The surface this binder covers is mostly helical, a stretch of aromatic and aliphatic side chains with charged residues among them. It belongs to a reverse transcriptase zinc-binding domain-containing protein from Mucor lusitanicus, and our binder is a 63-residue, three-helix miniprotein. Every structure and every change in binding here comes from computation, not measurement.

The target: MAQRNLKHAASDRCTLCNEIEDAPHLLIKCVHKLDVWDSSFKEFLSYPKSADPQQIYSSIMRFKLNQCYLYHHDLHITIYDFFATIMRTIWRHHYRQFYDLIPFDAIQACRHIRTELLRLSSLRSLSH

The starting binder: SPKEEEFERINDEFGNFLDDFFKALEKGEEEGYKEFKKNVLKSLDELPEEVQKMIKMFLSMYQ

In silico complex, binder last:
Amino acid sequence: MAQRNLKHAASDRCTLCNEIEDAPHLLIKCVHKLDVWDSSFKEFLSYPKSADPQQIYSSIMRFKLNQCYLYHHDLHITIYDFFATIMRTIWRHHYRQFYDLIPFDAIQACRHIRTELLRLSSLRSLSH
Amino acid sequence: SPKEEEFERINDEFGNFLDDFFKALEKGEEEGYKEFKKNVLKSLDELPEEVQKMIKMFLSMYQ
């Protein structure tokens, strides 16, 4: 069952862009993952407006998420919900290509992020 | 179906880890992270091996 994952895990290279694969690349620096971050930032954040890999990395790794602000005040989510949802979706879509043979698709990932954030916001509105 | 169930379990476990990570950052940022990491490492062996690898890879970004 995990045989296909073991084959792909033997390569040090990203199957999407062929750069060296480590955790920062898998989640942030891969051009396909940056497309997801960039689109989500433009849709939901007041600042920063576009995804810069250094700024994403700094926000997460240097504990600066409280310096990012959501544009939509009527969404009942936090900046931490925002980053968690993006990270979870990128991770899920990355590993789907090995388990389900579904290639990573940044447009689909962005749609799933939007849907999940709206669902979470709706659930929190009902609990108030 | 068995492969889909395995992936679903992996996603649920790693998704929970990520949710708890960002909740810890929300509560205390760097100090929240330090406490979270300590607690995760105590029980890491109880998780599926693939989830353990994913968590170790994620935490490796923090030095």
């Amino acid at each position: 069952m995990a045989q296909r994952n073991l084959k792909h895990a033997a390569s040090d290279r990203c199957t999407l862009c062929n750069e060296i694969e480590d955790a920062p690349h898998l989640l942030i620096k891969c051009v396909h993952k940056l497309d997801v971050w960039d689109s989500s930032f433009k849709e939901f954040l007041s600042y920063p407006k576009s995804a810069d890999p250094q700024q994403i990395y700094s926000s997460i790794m240097r504990f600066k998420l409280n310096q990012c602000y959501l544009y939509h005040h009527d969404l009942h989510i936090t900046i931490y919900d925002f980053f968690a949802t993006i990270m979870r979706t990128i991770w899920r879509h990355h590993y789907r290509q090995f388990y389900d043979l579904i290639p990573f698709d940044a447009i689909q990932a962005c749609r799933h992020i939007r849907t999940e954030l709206l669902r979470l916001s709706s659930l929190r509105s009902l609990s108030h | 179906s068995p492969k889909e169930e395995e992936f679903e379990r992996i996603n649920d476990e790693f998704g929970n880890f990520l949710d708890d990570f960002f909740k810890a950052l929300e509560k205390g940022e760097e100090e929240g992270y330090k406490e979270f990491k300590k607690n995760v490492l105590k029980s890491l062996d109880e998780l599926p091996e693939e989830v353990q690898k994913m968590i170790k890879m994620f935490l490796s970004m923090y030095q």

We mutate only the binder, so the residues it touches are the target's.

## Trial 1

We begin with Phe7 to Ser and Glu29 to Gln. Phe7 lies against the target's Arg92, Tyr95, Arg96 and Tyr99; Glu29 touches Phe63 and hydrogen-bonds to Tyr80. The pair is predicted to be detrimental to binding. Glutamine keeps the hydrogen bond, but serine only grazes the tyrosines, so the missing ring is the likelier cause.

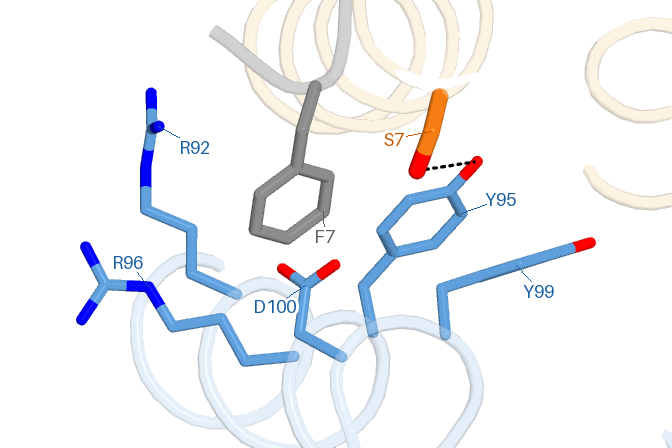
Phe7 to Ser near the target's Tyr95 and Tyr99, with the old side chain gray, the new one orange and target residues blue. Only one of the repeated predictions is pictured each time, with dashes for its possible hydrogen bonds; the discussion ignores those that don't recur across predictions.

## Trial 2

Next come Asp19 to Glu, Glu26 to Val, Phe58 to Val and Met61 to Leu. Asp19 pairs with the target's Arg88, Glu26 touches Tyr80, Phe58 meets Leu27 and Met87, and the binder's Met61 nestles against Ala23, Pro24, Leu27 and the target's own Met61. Predicted binding: sharply reduced. No reliable complex emerges, though lost hydrophobic packing is a plausible cause.

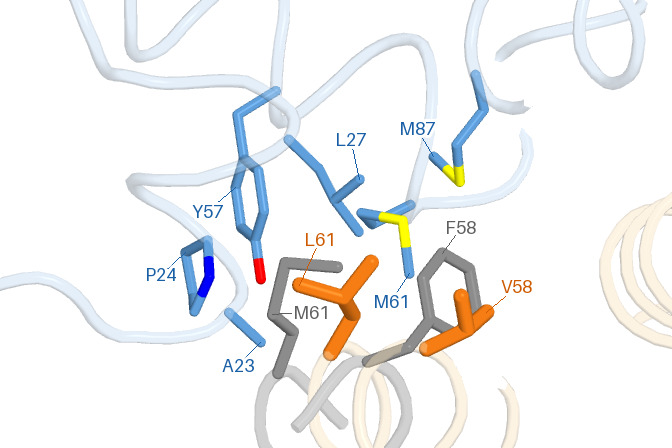
Met61 to Leu and Phe58 to Val, with the target's Ala23, Pro24, Leu27 and Met87.

## Trial 3

Now take Phe7 to Tyr, Phe22 to Val, Glu29 to Met and Ser60 to Asn. Phe7 and Glu29 sit as before, Ser60 brushes the target's Ala23, and Phe22 rests on Leu65, Phe83, Ala84 and Met87. This binder likely ranks far below the best design so far. Its placement is uncertain; valine may be too small for Phe22's hydrophobic site.

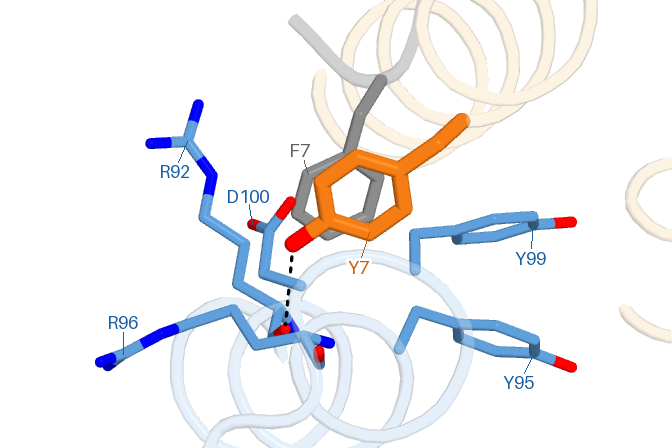
Phe7 to Tyr, with the target's Arg92, Tyr95, Arg96 and Tyr99.

## Trial 4

Glu26 to Lys and Glu29 to Gly replace two acids that touch the target's Tyr80. The prediction: a worse binder. Lysine still reaches Tyr80, while glycine loses that contact and may loosen its loop.

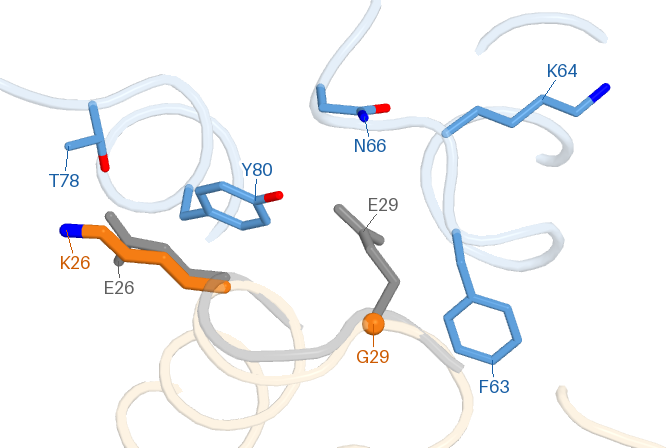
Glu29 to Gly and Glu26 to Lys, near the target's Phe63 and Tyr80.

## Trial 5

Asp12 to Asn and Asn16 to Asp move a charge along the first helix, between residues without steady target contacts. What this does to predicted binding is improve it, so we keep both. Neither gains a steady partner, and the contacts don't explain the result.

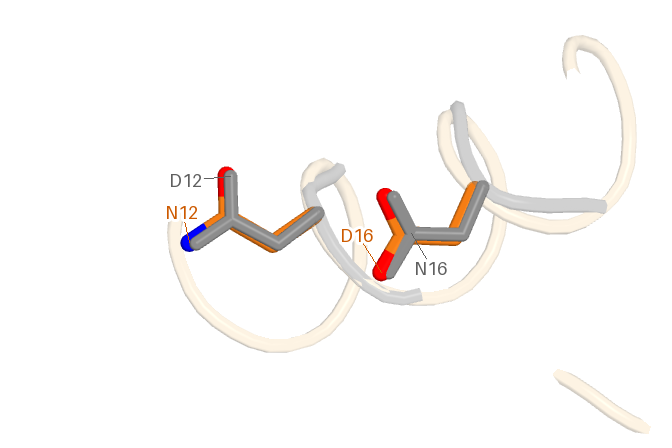
Asp12 to Asn and Asn16 to Asp, with no target residue close enough to draw.

## Trial 6

Phe22 to Leu alters the contact around the target's Phe83, and Tyr33 to Lys replaces a ring lying on Phe63. Given these, the binder will likely bind far worse. We get no trustworthy pose. As with valine, position 22 may miss its ring, though losing Tyr33 could matter too.

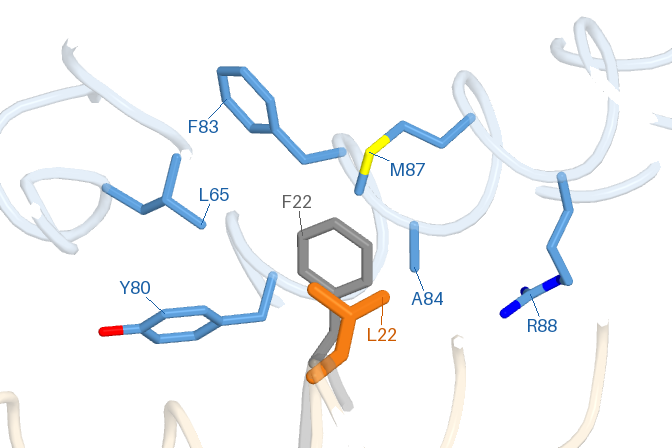
Phe22 to Leu, with the target's Leu65, Phe83, Ala84 and Met87.

## Trial 7

Here we make Lys3 to Arg, Leu25 to Ile, Met54 to Tyr and Tyr62 to Phe. Lys3 sits near the target's like-charged Lys7, Leu25 touches Phe63 and Tyr80, and Met54 touches Trp91 and Tyr95. Tyr62 contacts the target's Ile60, Met61 and Phe63, hydrogen-bonding to Ile60's backbone.

The set is predicted to be beneficial, and we carry it forward. The binder shifts, and its Tyr54 adds the target's Leu26, while its Asn11 now hydrogen-bonds to Trp91. Ile25 and Phe62 keep their packing, though the hydrogen bonds from positions 29 and 62 disappear. Fuller packing and relief of the lysine repulsion may both contribute.

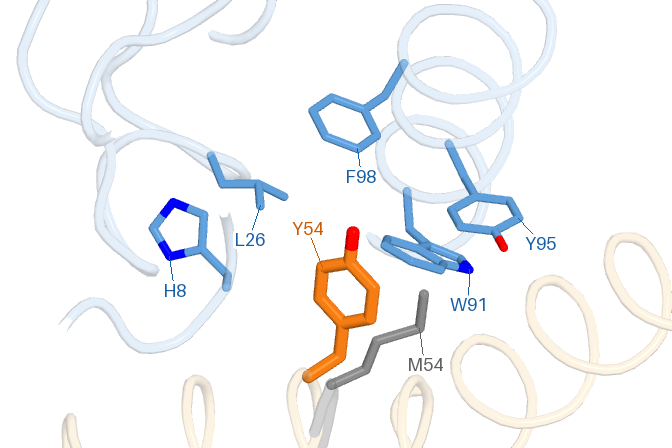
Met54 to Tyr, with the target's Leu26, Trp91 and Tyr95.

## Trial 8

Consider Phe7 to Met, Asn11 to Trp, Glu26 to Tyr and Glu29 to Ala. Phe7 lies on the target's Tyr95 and Tyr99, Asn11 bonds to Trp91 and touches Arg92 and Tyr95, Glu26 bonds to Thr78, and Glu29 touches Lys64. Predicted binding: reduced. Methionine still meets both tyrosines, but the side-chain hydrogen bonds to Trp91 and Thr78 go, as do the contacts with Arg92 and Lys64. The losses may add up.

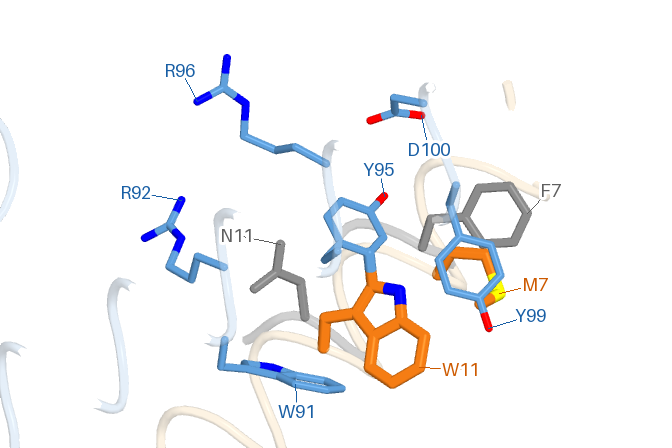
Asn11 to Trp and Phe7 to Met, with the target's Trp91, Arg92, Tyr95 and Tyr99.

## Trial 9

Asn11 to Val revisits that position, and Asp19 to Thr replaces a salt bridge to the target's Arg88. This binder likely ranks above the best design so far, and takes its place. Valine keeps the packing and the backbone bond to Trp91, threonine hydrogen-bonds to Arg88, and the binder's Arg3 engages Tyr99. Compact side chains may let this helix settle better.

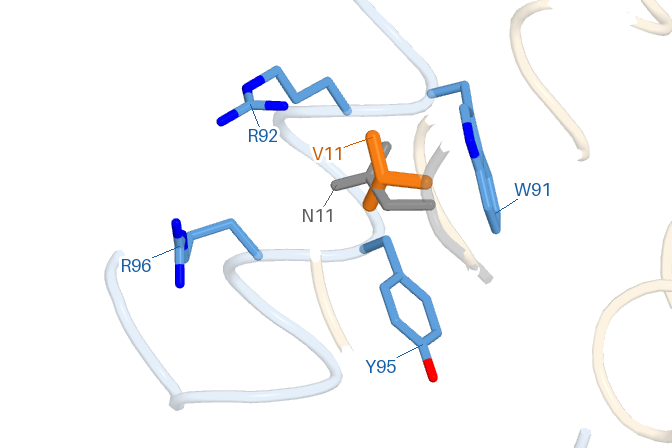
Asn11 to Val, with the target's Trp91, Arg92 and Tyr95.

## Trial 10

Phe14 to Tyr changes a ring lying on the target's Trp91, and Glu29 to Ser shortens the residue touching Lys64. The prediction: about the same binding, so we keep neither. Tyrosine preserves the ring contact, while serine loses Lys64, which suggests that contact is dispensable.

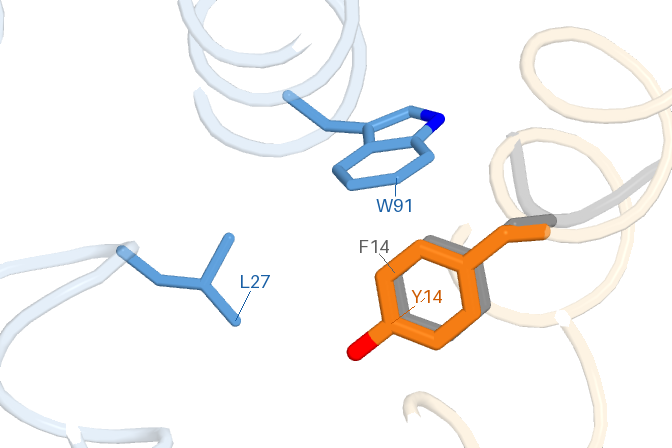
Phe14 to Tyr, with the target's Leu27 and Trp91.

## Trial 11

Now we try Thr19 to Phe, Phe21 to Leu, Glu26 to Gln and Met57 to Leu. Thr19 bonds to the target's Arg88, Phe21 touches Ile60 and Phe63, Glu26 bonds to Thr78, and Met57 touches Asp22 and Ala23. The computed effect is to reduce binding greatly. Phe19 lies against Ala84 and Arg88, but both hydrogen bonds vanish, Leu21 loses steady contact, and Leu57 keeps only Ala23. The damage is probably shared.

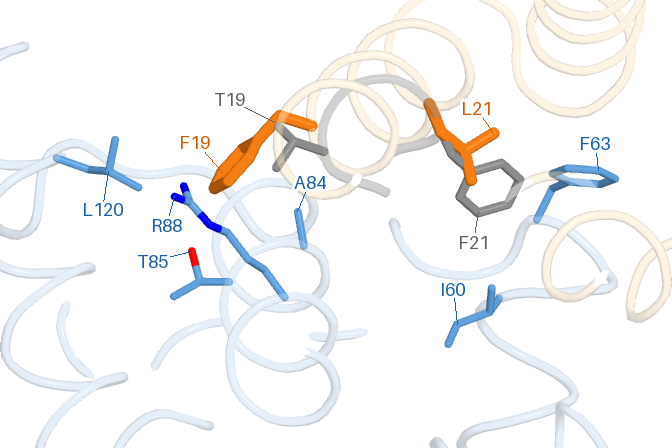
Thr19 to Phe and Phe21 to Leu, with the target's Ile60, Phe63, Ala84 and Arg88.

## Trial 12

Glu26 to Leu replaces the contact with the target's Thr78 and Tyr80, and Phe58 to Val the one with Leu27. With these, the binder will likely bind much worse. No dependable pose appears. Leucine cannot hydrogen-bond to Thr78, and valine may leave a gap beside Leu27.

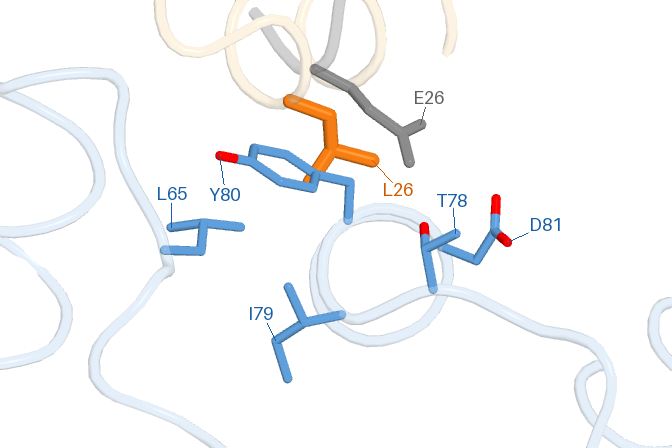
Glu26 to Leu, laid onto the earlier design's pose near the target's Thr78, Tyr80 and Asp81.

## Trial 13

Next are Phe14 to Pro, against the target's Trp91, and Glu50 to Leu, replacing a hydrogen bond to Tyr95. The pair is predicted to be highly detrimental. Proline still touches Trp91, Leu50 meets Tyr99 instead of Tyr95, and the binder's Arg3 lets go of Tyr99. Unlike tyrosine, proline lacks a backbone NH and probably strains the helix.

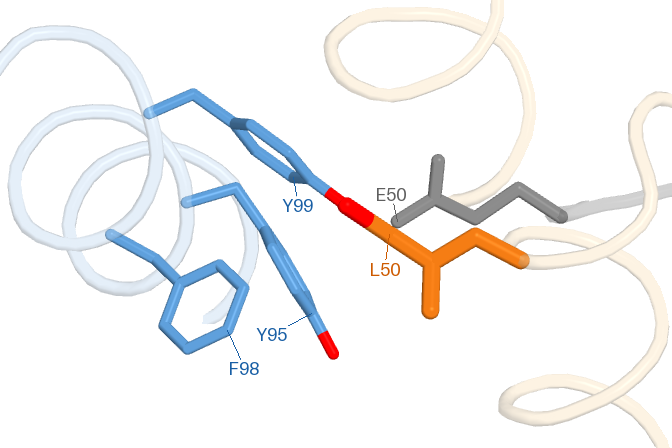
Glu50 to Leu, with the target's Tyr95, Phe98 and Tyr99.

## Trial 14

Leu18 to Glu changes a contact with the target's Met87 and Trp91, and Met61 to Gln one with its Ala23, Pro24 and Met61. Predicted binding: greatly reduced. The complex cannot be placed reliably, perhaps because burying polar groups against hydrophobic ones is costly.

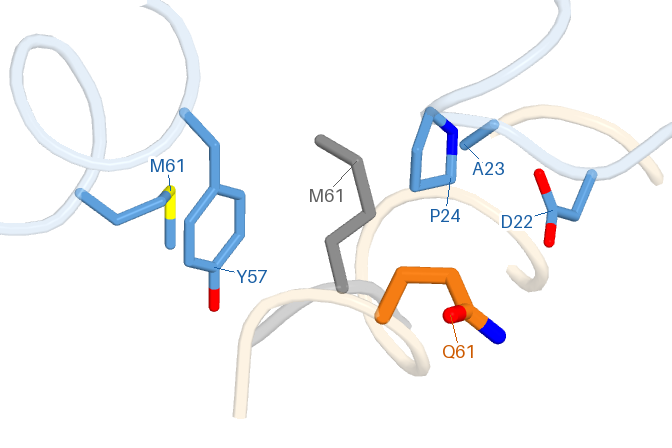
The binder's Met61 to Gln, with the target's Ala23, Pro24 and Met61.

## Trial 15

We turn to Glu4 to Lys and Lys53 to Arg. Glu4 pairs with the target's Arg96 but lies near the like-charged Asp100; Lys53 has no steady partner. This binder likely ranks alongside the best design so far, which stays. Lys4 has no steady contact and Arg53 only brushes the target's Asn5. Losing an attraction and a repulsion together may cancel out.

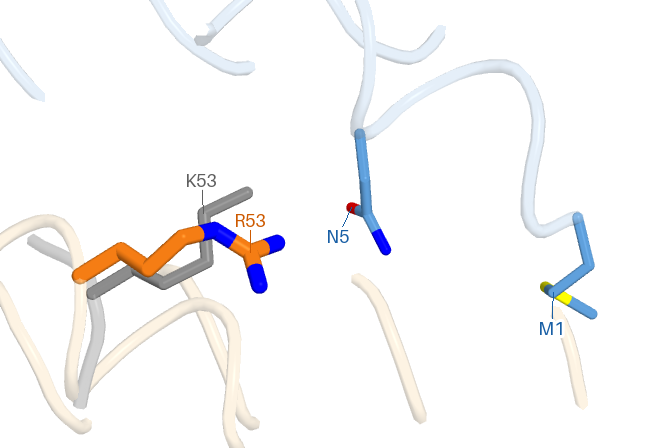
Lys53 to Arg, near the target's Met1 and Asn5.

## Trial 16

Glu30 to Arg changes a residue against the target's Phe63, and Phe58 to Glu the ring on Leu27. The prediction: a far worse binder. There is no credible pose, but a charge would plausibly suit Phe58's hydrophobic surroundings poorly.

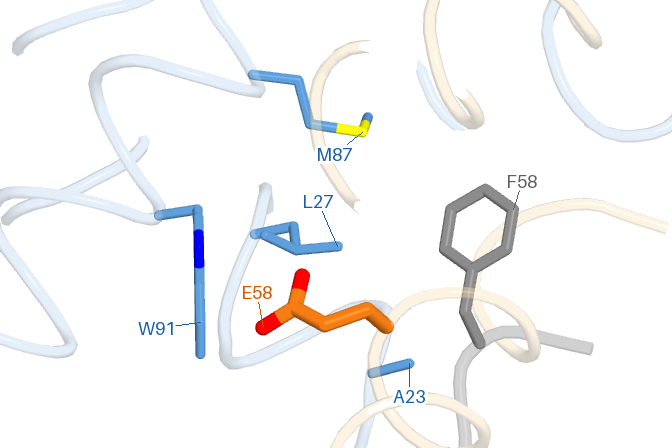
Phe58 to Glu, laid onto the earlier design's pose near the target's Leu27, Met87 and Trp91.

## Trial 17

Glu26 to Tyr and Phe58 to Ile return to the contacts with the target's Thr78 and Leu27. The computed effect is to reduce binding sharply, again without a reliable pose. Tyr26 appeared in trial 8 with a milder loss, so suspicion falls on position 58, where hydrophobicity without the ring seems insufficient.

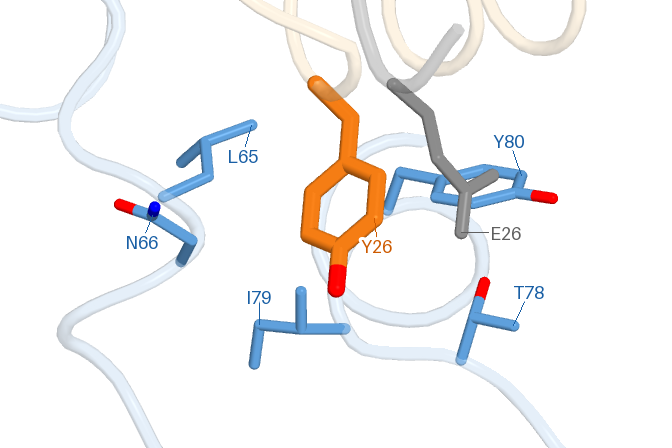
Glu26 to Tyr, with the target's Thr78 and Tyr80.

## What the target wants

The overall best comes from trial 9 and also carries the mutations of trials 5 and 7. It is predicted to bind far better than the start, with a confidently modelled interface.

Its sequence: SPREEEFERIVNEFGDFLTDFFKAIEKGEEEGYKEFKKNVLKSLDELPEEVQKYIKMFLSMFQ

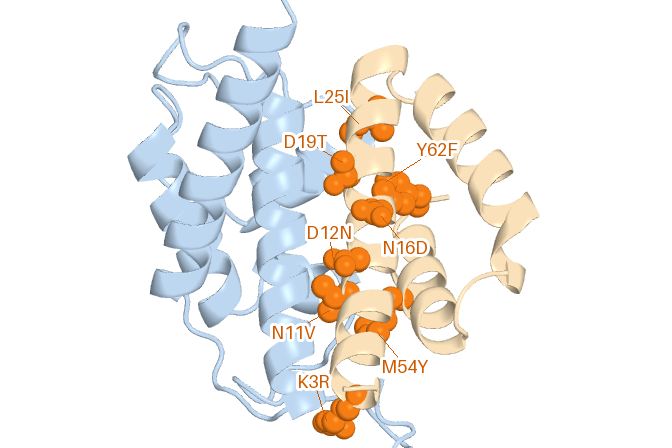
The final complex, target pale blue and binder pale orange, with side chains that differ from the start as orange spheres.

Mutations always came in groups, so preferences at single positions are inferences. The predictions favor an interface carried by the binder's rings: Phe7 on the target's Tyr95 and Tyr99, Phe or Tyr at 14 and Tyr54 on Trp91, Phe22 around Phe83, Phe58 on Leu27, and Phe21, Tyr33 and Phe62 around Phe63. Among these, they favor hydrophobic side chains at binder positions 18, 25, 57 and 61, and a compact valine at 11.

For polar contacts, they favor the binder's Arg3 reaching Tyr99 and Asp100, Asp16 and Thr19 meeting Arg88, Glu26 bonding to Thr78, and Glu50 bonding to Tyr95. Binder positions 4, 29 and 53 show some tolerance. What the predictions argue against is shrinking the rings at 7, 21, 22 or 58, putting polar groups at 18, 58 or 61, and placing proline within the first helix.